Mutating a minibinder against a PIN domain nuclease

The target was a PIN domain nuclease from a Verrucomicrobiota bacterium.

Target sequence: MATTRARRVGMTGLLDTNVALYLLGGRLAARLPTGSYGVSVITEMELLAWPSLTTEEEKKVRQFLGQLVICELTPTIRARAVQLRREQHLKLPDAVVCATAMEFGVELWTNDTTLAKVPGLACRAVNLLA

Starting binder sequence: QTIEELEDELLKAYLSDNPNKNVKRVFQKLARAAKKVDDPEEREFAIEVLAQYGPQPYTEEEVERMIDAQ

The predicted pose of the binder on its target:
């Protein structure tokens, strides 16, 4: 029972907060490949915690987030994030995002070259409009 | 306009009618304002905001150089 594999979510990739912002803001030079994309619950929190959001602005953020898989902060993800923060000297939000991608076994979409160096993490960058 | 108001404006530019134009415009305003900030903690936070929410994936080091060049 303890070794039963959870059914894999059909997610194509995880977006870090910056790439999620680029997608929200129409900043990507090319569409993401067709697929199902997710974000960590940390990214959800960061976007919703913007100071002085109006009701209409919050609705836009929630509509955007509703098109993504929101990946919860599970005990396994927490444990890996703690290890990544200690070993790779990552800020905690970055450690959570990296750990999430690793636990789902998907690429992390990020332009942060520091995250691209994390052992065992597959990363993919985006191109932005000029 | 305070540094905090400019930081909020940058975040909200992603939700505006023309994000491509507005993110670039507000980024430049905040970078100019950040040069004038005396409090090192306020300056460092502005650097983090500019790097995270900028129109390009700038590093904090690149942002700091851009502020100094204002």
């Amino acid at each position: 029972m303890a070794t039963t594999r959870a059914r894999r979510v059909g997610m194509t990739g995880l977006l870090d907060t910056n790439v999620a912002l680029y997608l929200l803001g129409g900043r990507l030079a090319a569409r993401l490949p067709t697929g199902s994309y997710g974000v960590s619950v940390i990214t959800e929190m960061e976007l919703l915690a913007w100071p002085s959001l109006t009701t209409e602005e919050e609705k836009k953020v929630r509509q955007f987030l509703g098109q993504l898989v929101i990946c919860e902060l599970t005990p396994t993800i927490r444990a890996r994030a703690v290890q990544l923060r200690r070993e790779q000297h990552l800020k905690l939000p970055d450690a959570v995002v990296c750990a999430t991608a690793m636990e789902f076994g998907v690429e992390l979409w990020t332009n942060d070259t520091t995250l691209a160096k994390v052992p065992g993490l597959a990363c993919r960058a985006v191109n932005l409009l000029a | 306009q305070t540094i905090e108001e400019l930081e909020d404006e940058l975040l909200k530019a992603y939700l505006s009618d023309n994000p491509n134009k507005n993110v670039k415009r507000v980024f430049q305003k905040l970078a100019r304002a950040a040069k004038k900030v005396d409090d090192p903690e306020e300056r460092e936070f502005a650097i983090e905001v500019l790097a995270q929410y900028g129109p390009q994936p700038y590093t904090e080091e690149e942002v700091e150089r851009m502020i100094d060049a204002q």

Every structure and binding outcome described here was predicted by computation, and none was measured.

The first step made the binder mutations Y14->K and L15->S. Y14 had rested on target L21, while L15 had nestled among target L24, W50, E57 and V61, its backbone hydrogen-bonded to target K60. With these mutations, the predicted association deteriorated sharply. The model could not place the binder reliably, probably because polar side chains were poor partners for this largely hydrophobic surface. The starting design remained the baseline.

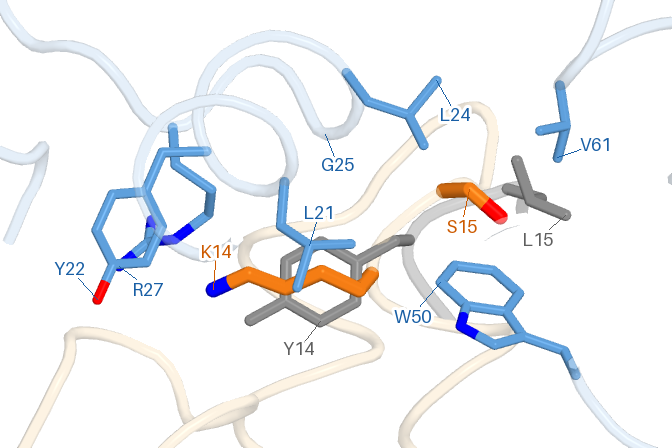
Y14->K and L15->S are overlaid on the earlier pose, with old side chains gray, new ones orange, and target residues including L21, L24, W50 and V61 blue. These views use one predicted model apiece and draw its polar contacts as dashes; some don't hold up in repeat predictions, and the text doesn't count them.

Next came Y53->V in binder helix 3, where the tyrosine had lain against target L21. For this mutation, the model expected binding to fall. Valine only grazed target N18 and L21, and seemed too short to replace the ring. A new salt bridge from binder E48 to target K91 did not compensate, so Y53 stayed.

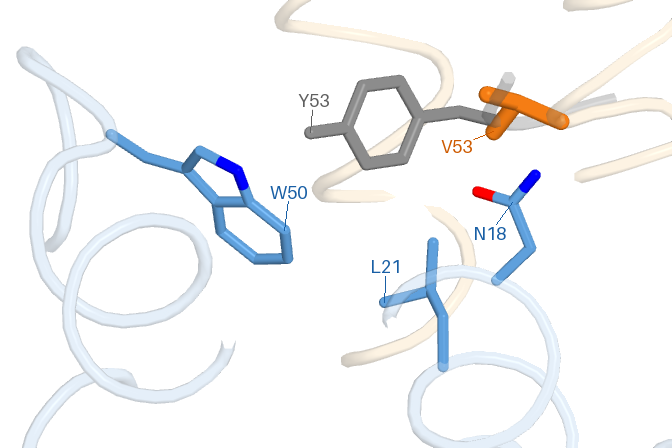
Y53->V is shown with target N18, L21 and W50.

The third step paired Y14->H with P57->K. Binder Y14 had touched target L21, and P57, in a binder loop, had touched target N111. Following these mutations, predicted binding was enhanced. H14 kept the contact with target L21, while K57 formed a salt bridge with target D112 and a backbone hydrogen bond to target Y22. Binder P19 also reached target R27, and binder N20 bonded to the backbone of target A130. The new charge pair was a plausible contributor, though this step could not separate the mutations. Both entered the baseline.

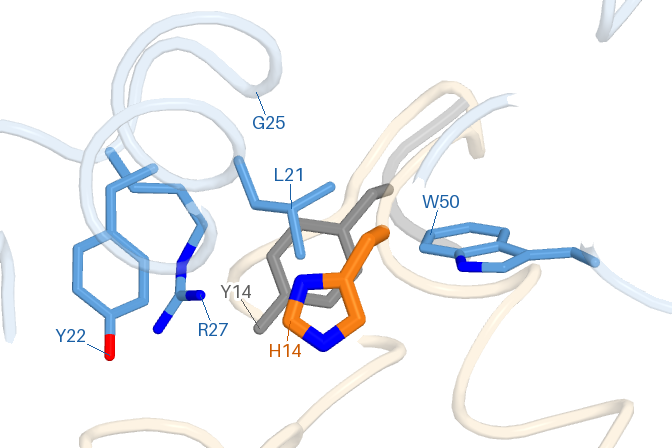
Y14->H is shown with target L21, Y22, G25, R27 and W50.

D8->K and Y53->M were then tried together. D8, in binder helix 1, had brushed target P51 and S52, and Y53 had leaned on target L21. Benchmarked against the baseline, the variant ranked far lower for predicted binding. No dependable binding arrangement emerged. The charge reversal, the loss of the aromatic ring or both could have been responsible, and neither mutation was kept.

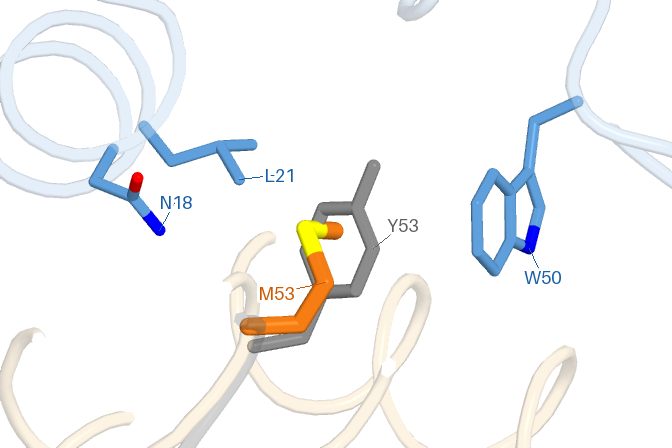
Y53->M is shown with target N18, L21 and W50.

The fifth step introduced V23->I in binder helix 2 and L50->M in helix 3. Neither old residue had made a lasting contact with the target. The variant's modelled grip was tighter than before. I23 now lay against target R27, suggesting that its extra carbon bridged a small gap. M50 still had no consistent target contact, so the contacts could not explain any share it had. Both mutations were carried forward.

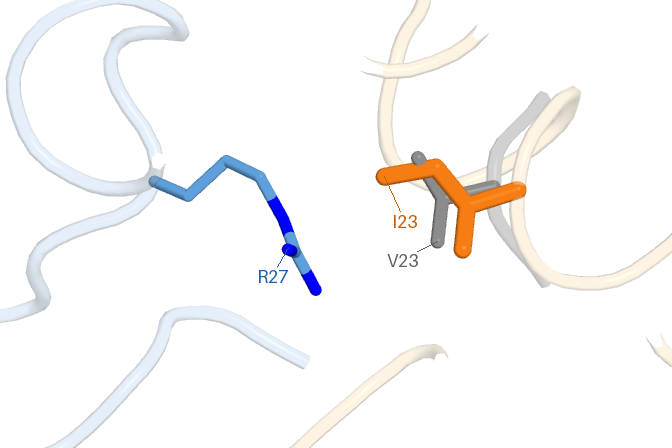
V23->I is shown with target R27.

K57->P restored the original loop residue, replacing the lysine that had paired with target D112 and bonded through its backbone to target Y22. With this mutation, the computed association weakened. Proline touched target N111 and D112 but made neither polar interaction, consistent with its lack of a charge and a backbone NH. This single mutation showed that the model preferred lysine here, and K57 stayed.

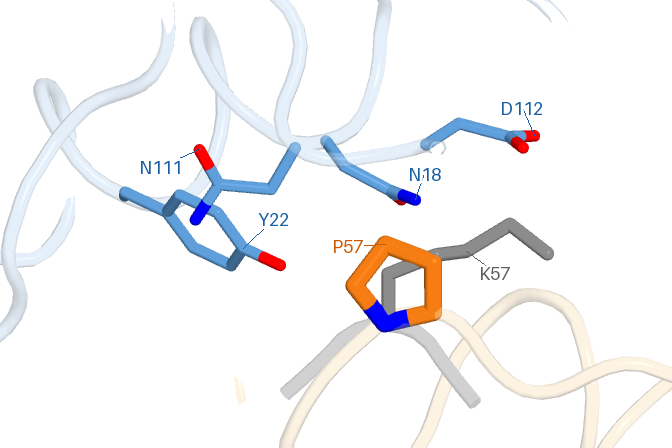
K57->P is shown with target N18, Y22, N111 and D112.

P19->F changed a proline in binder helix 2 that had sat against target G25 and R27. For this mutation, the model expected binding to fall steeply. Phenylalanine retained only the R27 contact, and packing was also lost between binder K12 and target E57 and between binder L15 and target V61. The bulky ring, or the loss of proline's rigidity, may have shifted the neighboring helix. The baseline was unchanged.

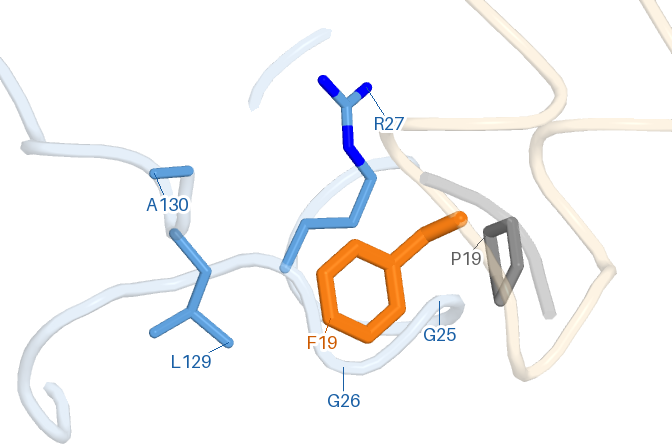
P19->F is shown with target G25, G26, R27, L129 and A130.

The eighth step combined K12->S and L15->F in binder helix 1. K12 had formed a salt bridge with target E57 and a hydrogen bond to the backbone of target S52, while L15 had fitted among target L24, W50, E57 and V61. Following these mutations, predicted binding was greatly reduced. S12 offered only a hydrogen bond to target E57, whereas F15 kept leucine's partners and added target L53. The lost charge pair or crowding by the ring may have outweighed that addition. Both were discarded.

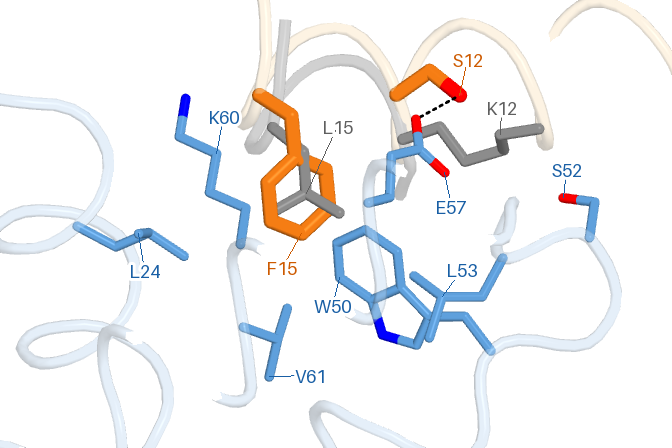
K12->S and L15->F are shown with target residues including L24, W50, S52, E57 and V61.

N20->M and I23->Y followed in binder helix 2. N20 had hydrogen-bonded to target R27 and the backbone of target A130, and I23 had rested on the same arginine. This variant's predicted grip was much looser than before. Both new residues touched target R27, but the hydrogen bonds from position 20 were gone. Although binder K12 and H14 gained hydrogen bonds, binder K57 lost its bond to target Y22 and binder E60 its salt bridge to target K91. The larger side chains may have reseated the binder, and they were dropped.

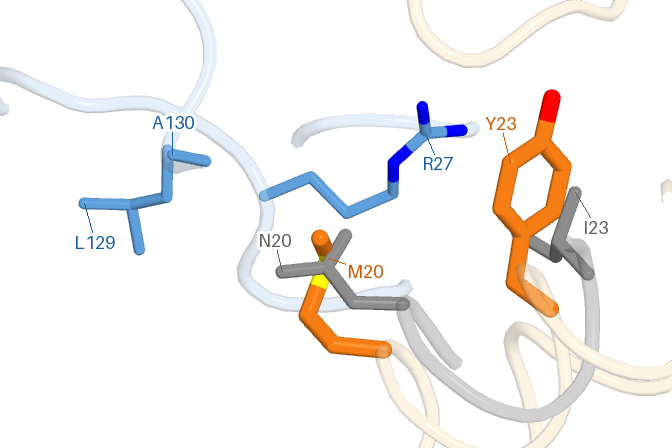
N20->M and I23->Y are shown with target R27, L129 and A130.

The tenth step made P55->Q in the binder loop, where the proline's backbone had hydrogen-bonded to target R27. Against the baseline, the variant ranked lower for computed binding. Glutamine preserved that bond, but nearby K57 lost its backbone bond to target Y22. Proline, which may have held the loop in shape, was retained.

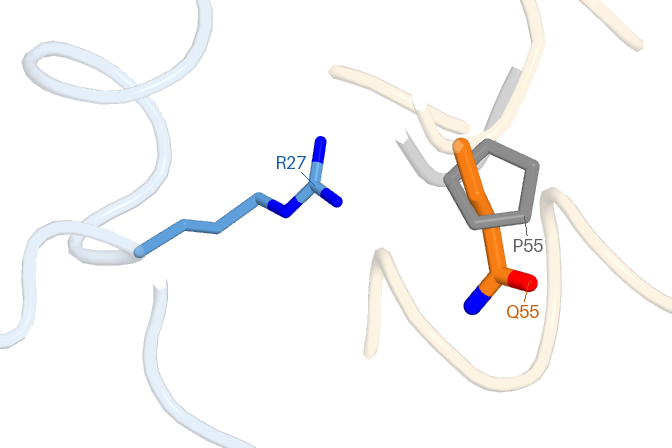
P55->Q is shown with target R27.

M50->L and K57->P then restored two starting residues. Binder M50 had lacked a stable target contact, while K57 had engaged target Y22 and D112. With this pair, the modelled association deteriorated greatly. P57 touched only target N111, and L50 found no regular partner. The loss exceeded that from K57->P alone, hinting that methionine helped indirectly, perhaps through packing within the binder. The baseline stood.

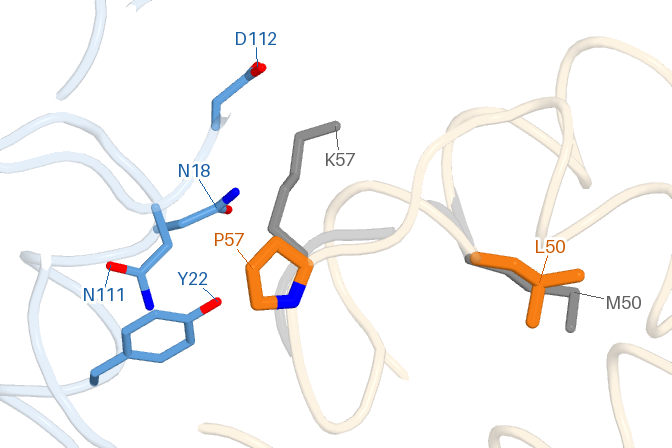
M50->L and K57->P are shown with target N18, Y22, N111 and D112.

The twelfth step coupled I23->M with K57->P, changing the binder residue on target R27 and the one that engaged target Y22 and D112. For these mutations, the model expected a large fall in binding. M23 still met target R27, but P57 only skimmed target Y22, N111 and L128. Since K57->P alone had cost less, flexible methionine may have braced the interface less well than branched isoleucine. Neither mutation was adopted.

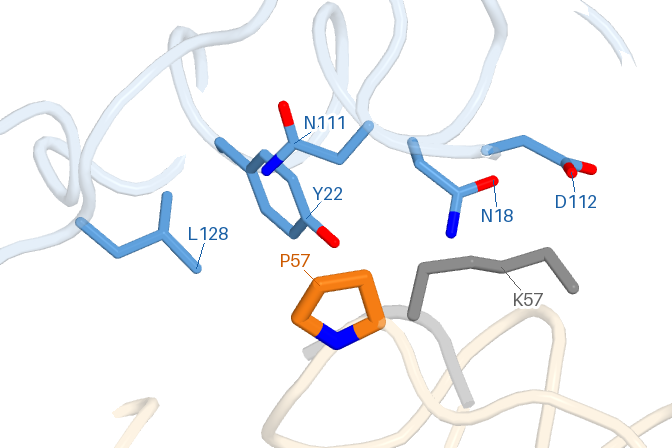
K57->P is shown with target N18, Y22, N111, D112 and L128.

K12->R replaced the binder lysine that had paired with target E57 and bonded to the backbone of target S52. Following this mutation, predicted binding was essentially unaltered. Arginine kept the salt bridge and touched target S52 without the hydrogen bond, while binder K57 lost its bond to target Y22. Either long, positive side chain appeared adequate, and the baseline kept lysine.

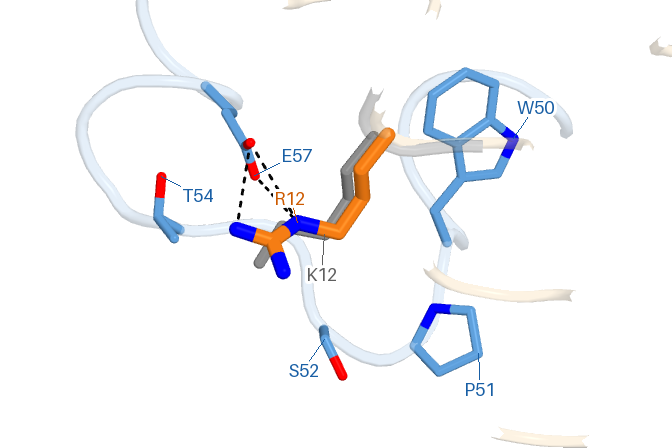
K12->R is shown with target W50, P51, S52, T54 and E57.

The fourteenth step made L11->I and H14->F in binder helix 1, where L11 had contacted target W50 and H14 target L21. Compared with the baseline, the variant ranked far lower for predicted binding. Both new residues kept those partners, and binder K57 even gained a contact with target N111, so the contacts did not explain the loss. The pair was set aside.

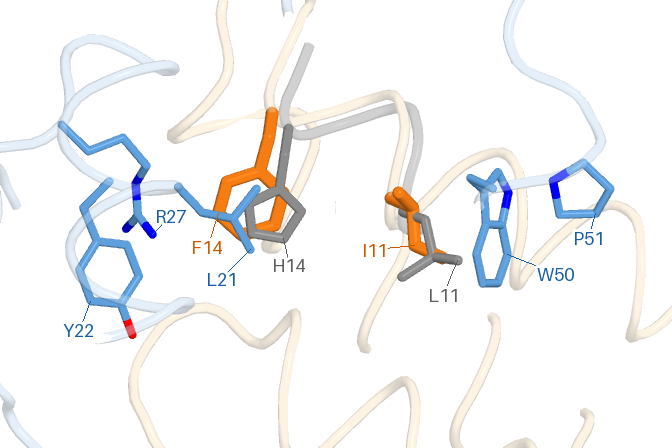
L11->I and H14->F are shown with target L21, Y22, R27, W50 and P51.

L11->G removed the binder side chain that had pressed against target W50. The variant's predicted grip was tighter than before. Glycine hardly met the tryptophan, but binder E7 now lay against it, and binder D8 touched target S52 and hydrogen-bonded to its backbone. In exchange, binder L15 lost contact with target W50 and E57, and binder N20 lost its bond to target A130. Removing bulk probably let the early part of helix 1 settle closer to the target loop. G11 joined the baseline.

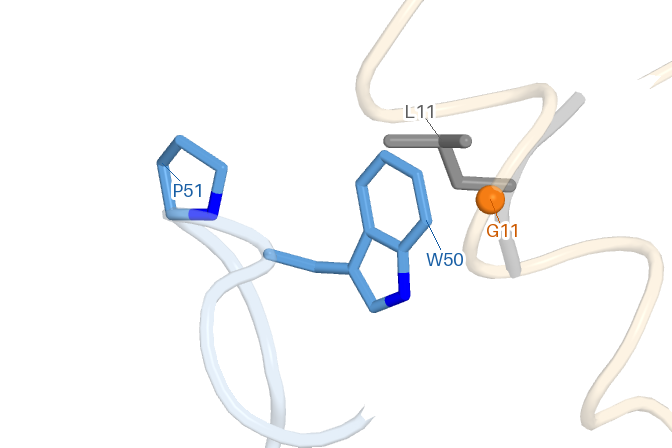
L11->G is shown with target W50 and P51.

E7->Q and K12->D came next. Binder E7 had rested on target W50, and K12 had engaged target S52 and E57. With these mutations, the predicted association worsened greatly. Q7 only brushed target W50 and P51, D12 put a negative charge near target E57, and binder D8 lost its bond to the backbone of target S52. Trading a salt bridge for repulsion was a likely cause, although E7->Q may have contributed. Neither was kept.

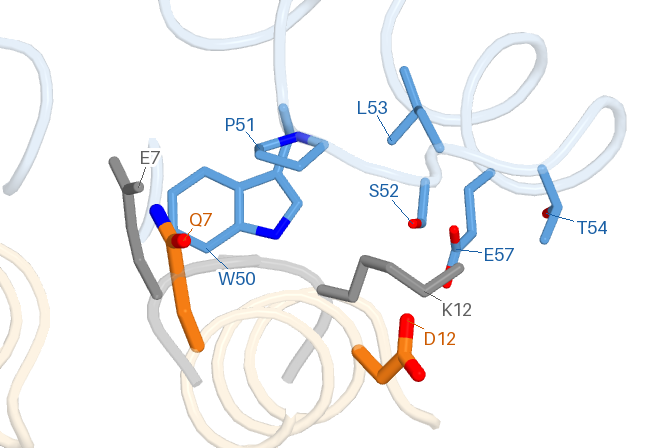
E7->Q and K12->D are shown with target residues including W50, P51, S52 and E57.

The seventeenth step combined G11->D with Q56->F. Binder G11 had scarcely touched target W50, and Q56, in the binder loop, had grazed target Y22 and L128. For this pair, the model expected binding to drop sharply. It found no convincing placement for the binder. Aspartate may have crowded the target loop with a charged group, but its effect could not be separated from that of phenylalanine. The baseline stayed as it was.

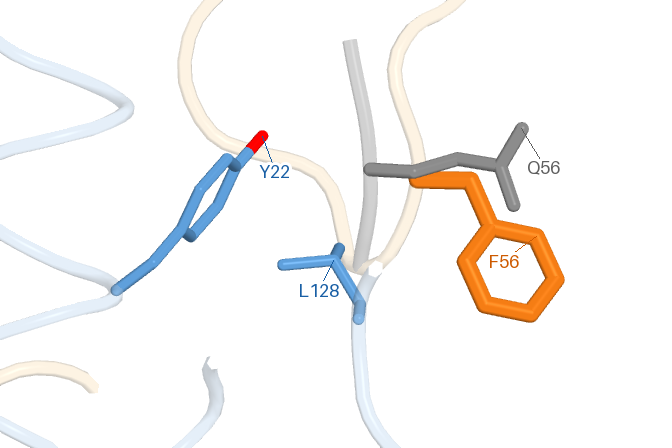
Q56->F is overlaid on the earlier pose, beside target Y22 and L128.

The best design carried L11->G, Y14->H, V23->I, L50->M and P57->K. It ranked far above the start for predicted binding, and its interface was modelled with confidence.

Final binder sequence: QTIEELEDELGKAHLSDNPNKNIKRVFQKLARAAKKVDDPEEREFAIEVMAQYGPQKYTEEEVERMIDAQ

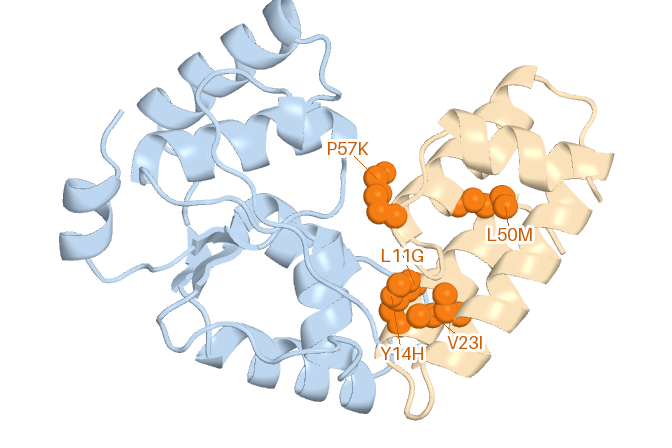
The final complex is shown with the target pale blue, the binder pale orange, and the side chains that differ from the start as orange spheres.

The predictions favored hydrophobic contacts flanked by matched charges. Binder L15 covered target L24 and V61, while the rings of binder H14 and Y53 met target L21, with Y53 also reaching target W50. Around them, the model preferred lysine or arginine at binder position 12 for target E57, and lysine at position 57 for target D112. Acidic binder E48 and E60 paired with target K91. Target R27 was best served by compact P19, hydrogen-bonding N20 and branched I23 on the binder, along with the backbone of P55. Glycine was favored at binder position 11, apparently leaving room for E7 and D8 to reach the target loop from W50 to S52, and binder M50 seemed to help indirectly.

The predictions argued against phenylalanine at binder position 19, valine at 53, glutamine at 55 and proline at 57. On the less certain evidence of paired mutations, they also discouraged removing the positive charge at 12, making 15 polar or bulkier, giving up the hydrogen bonding at 20, or placing an acid at 11.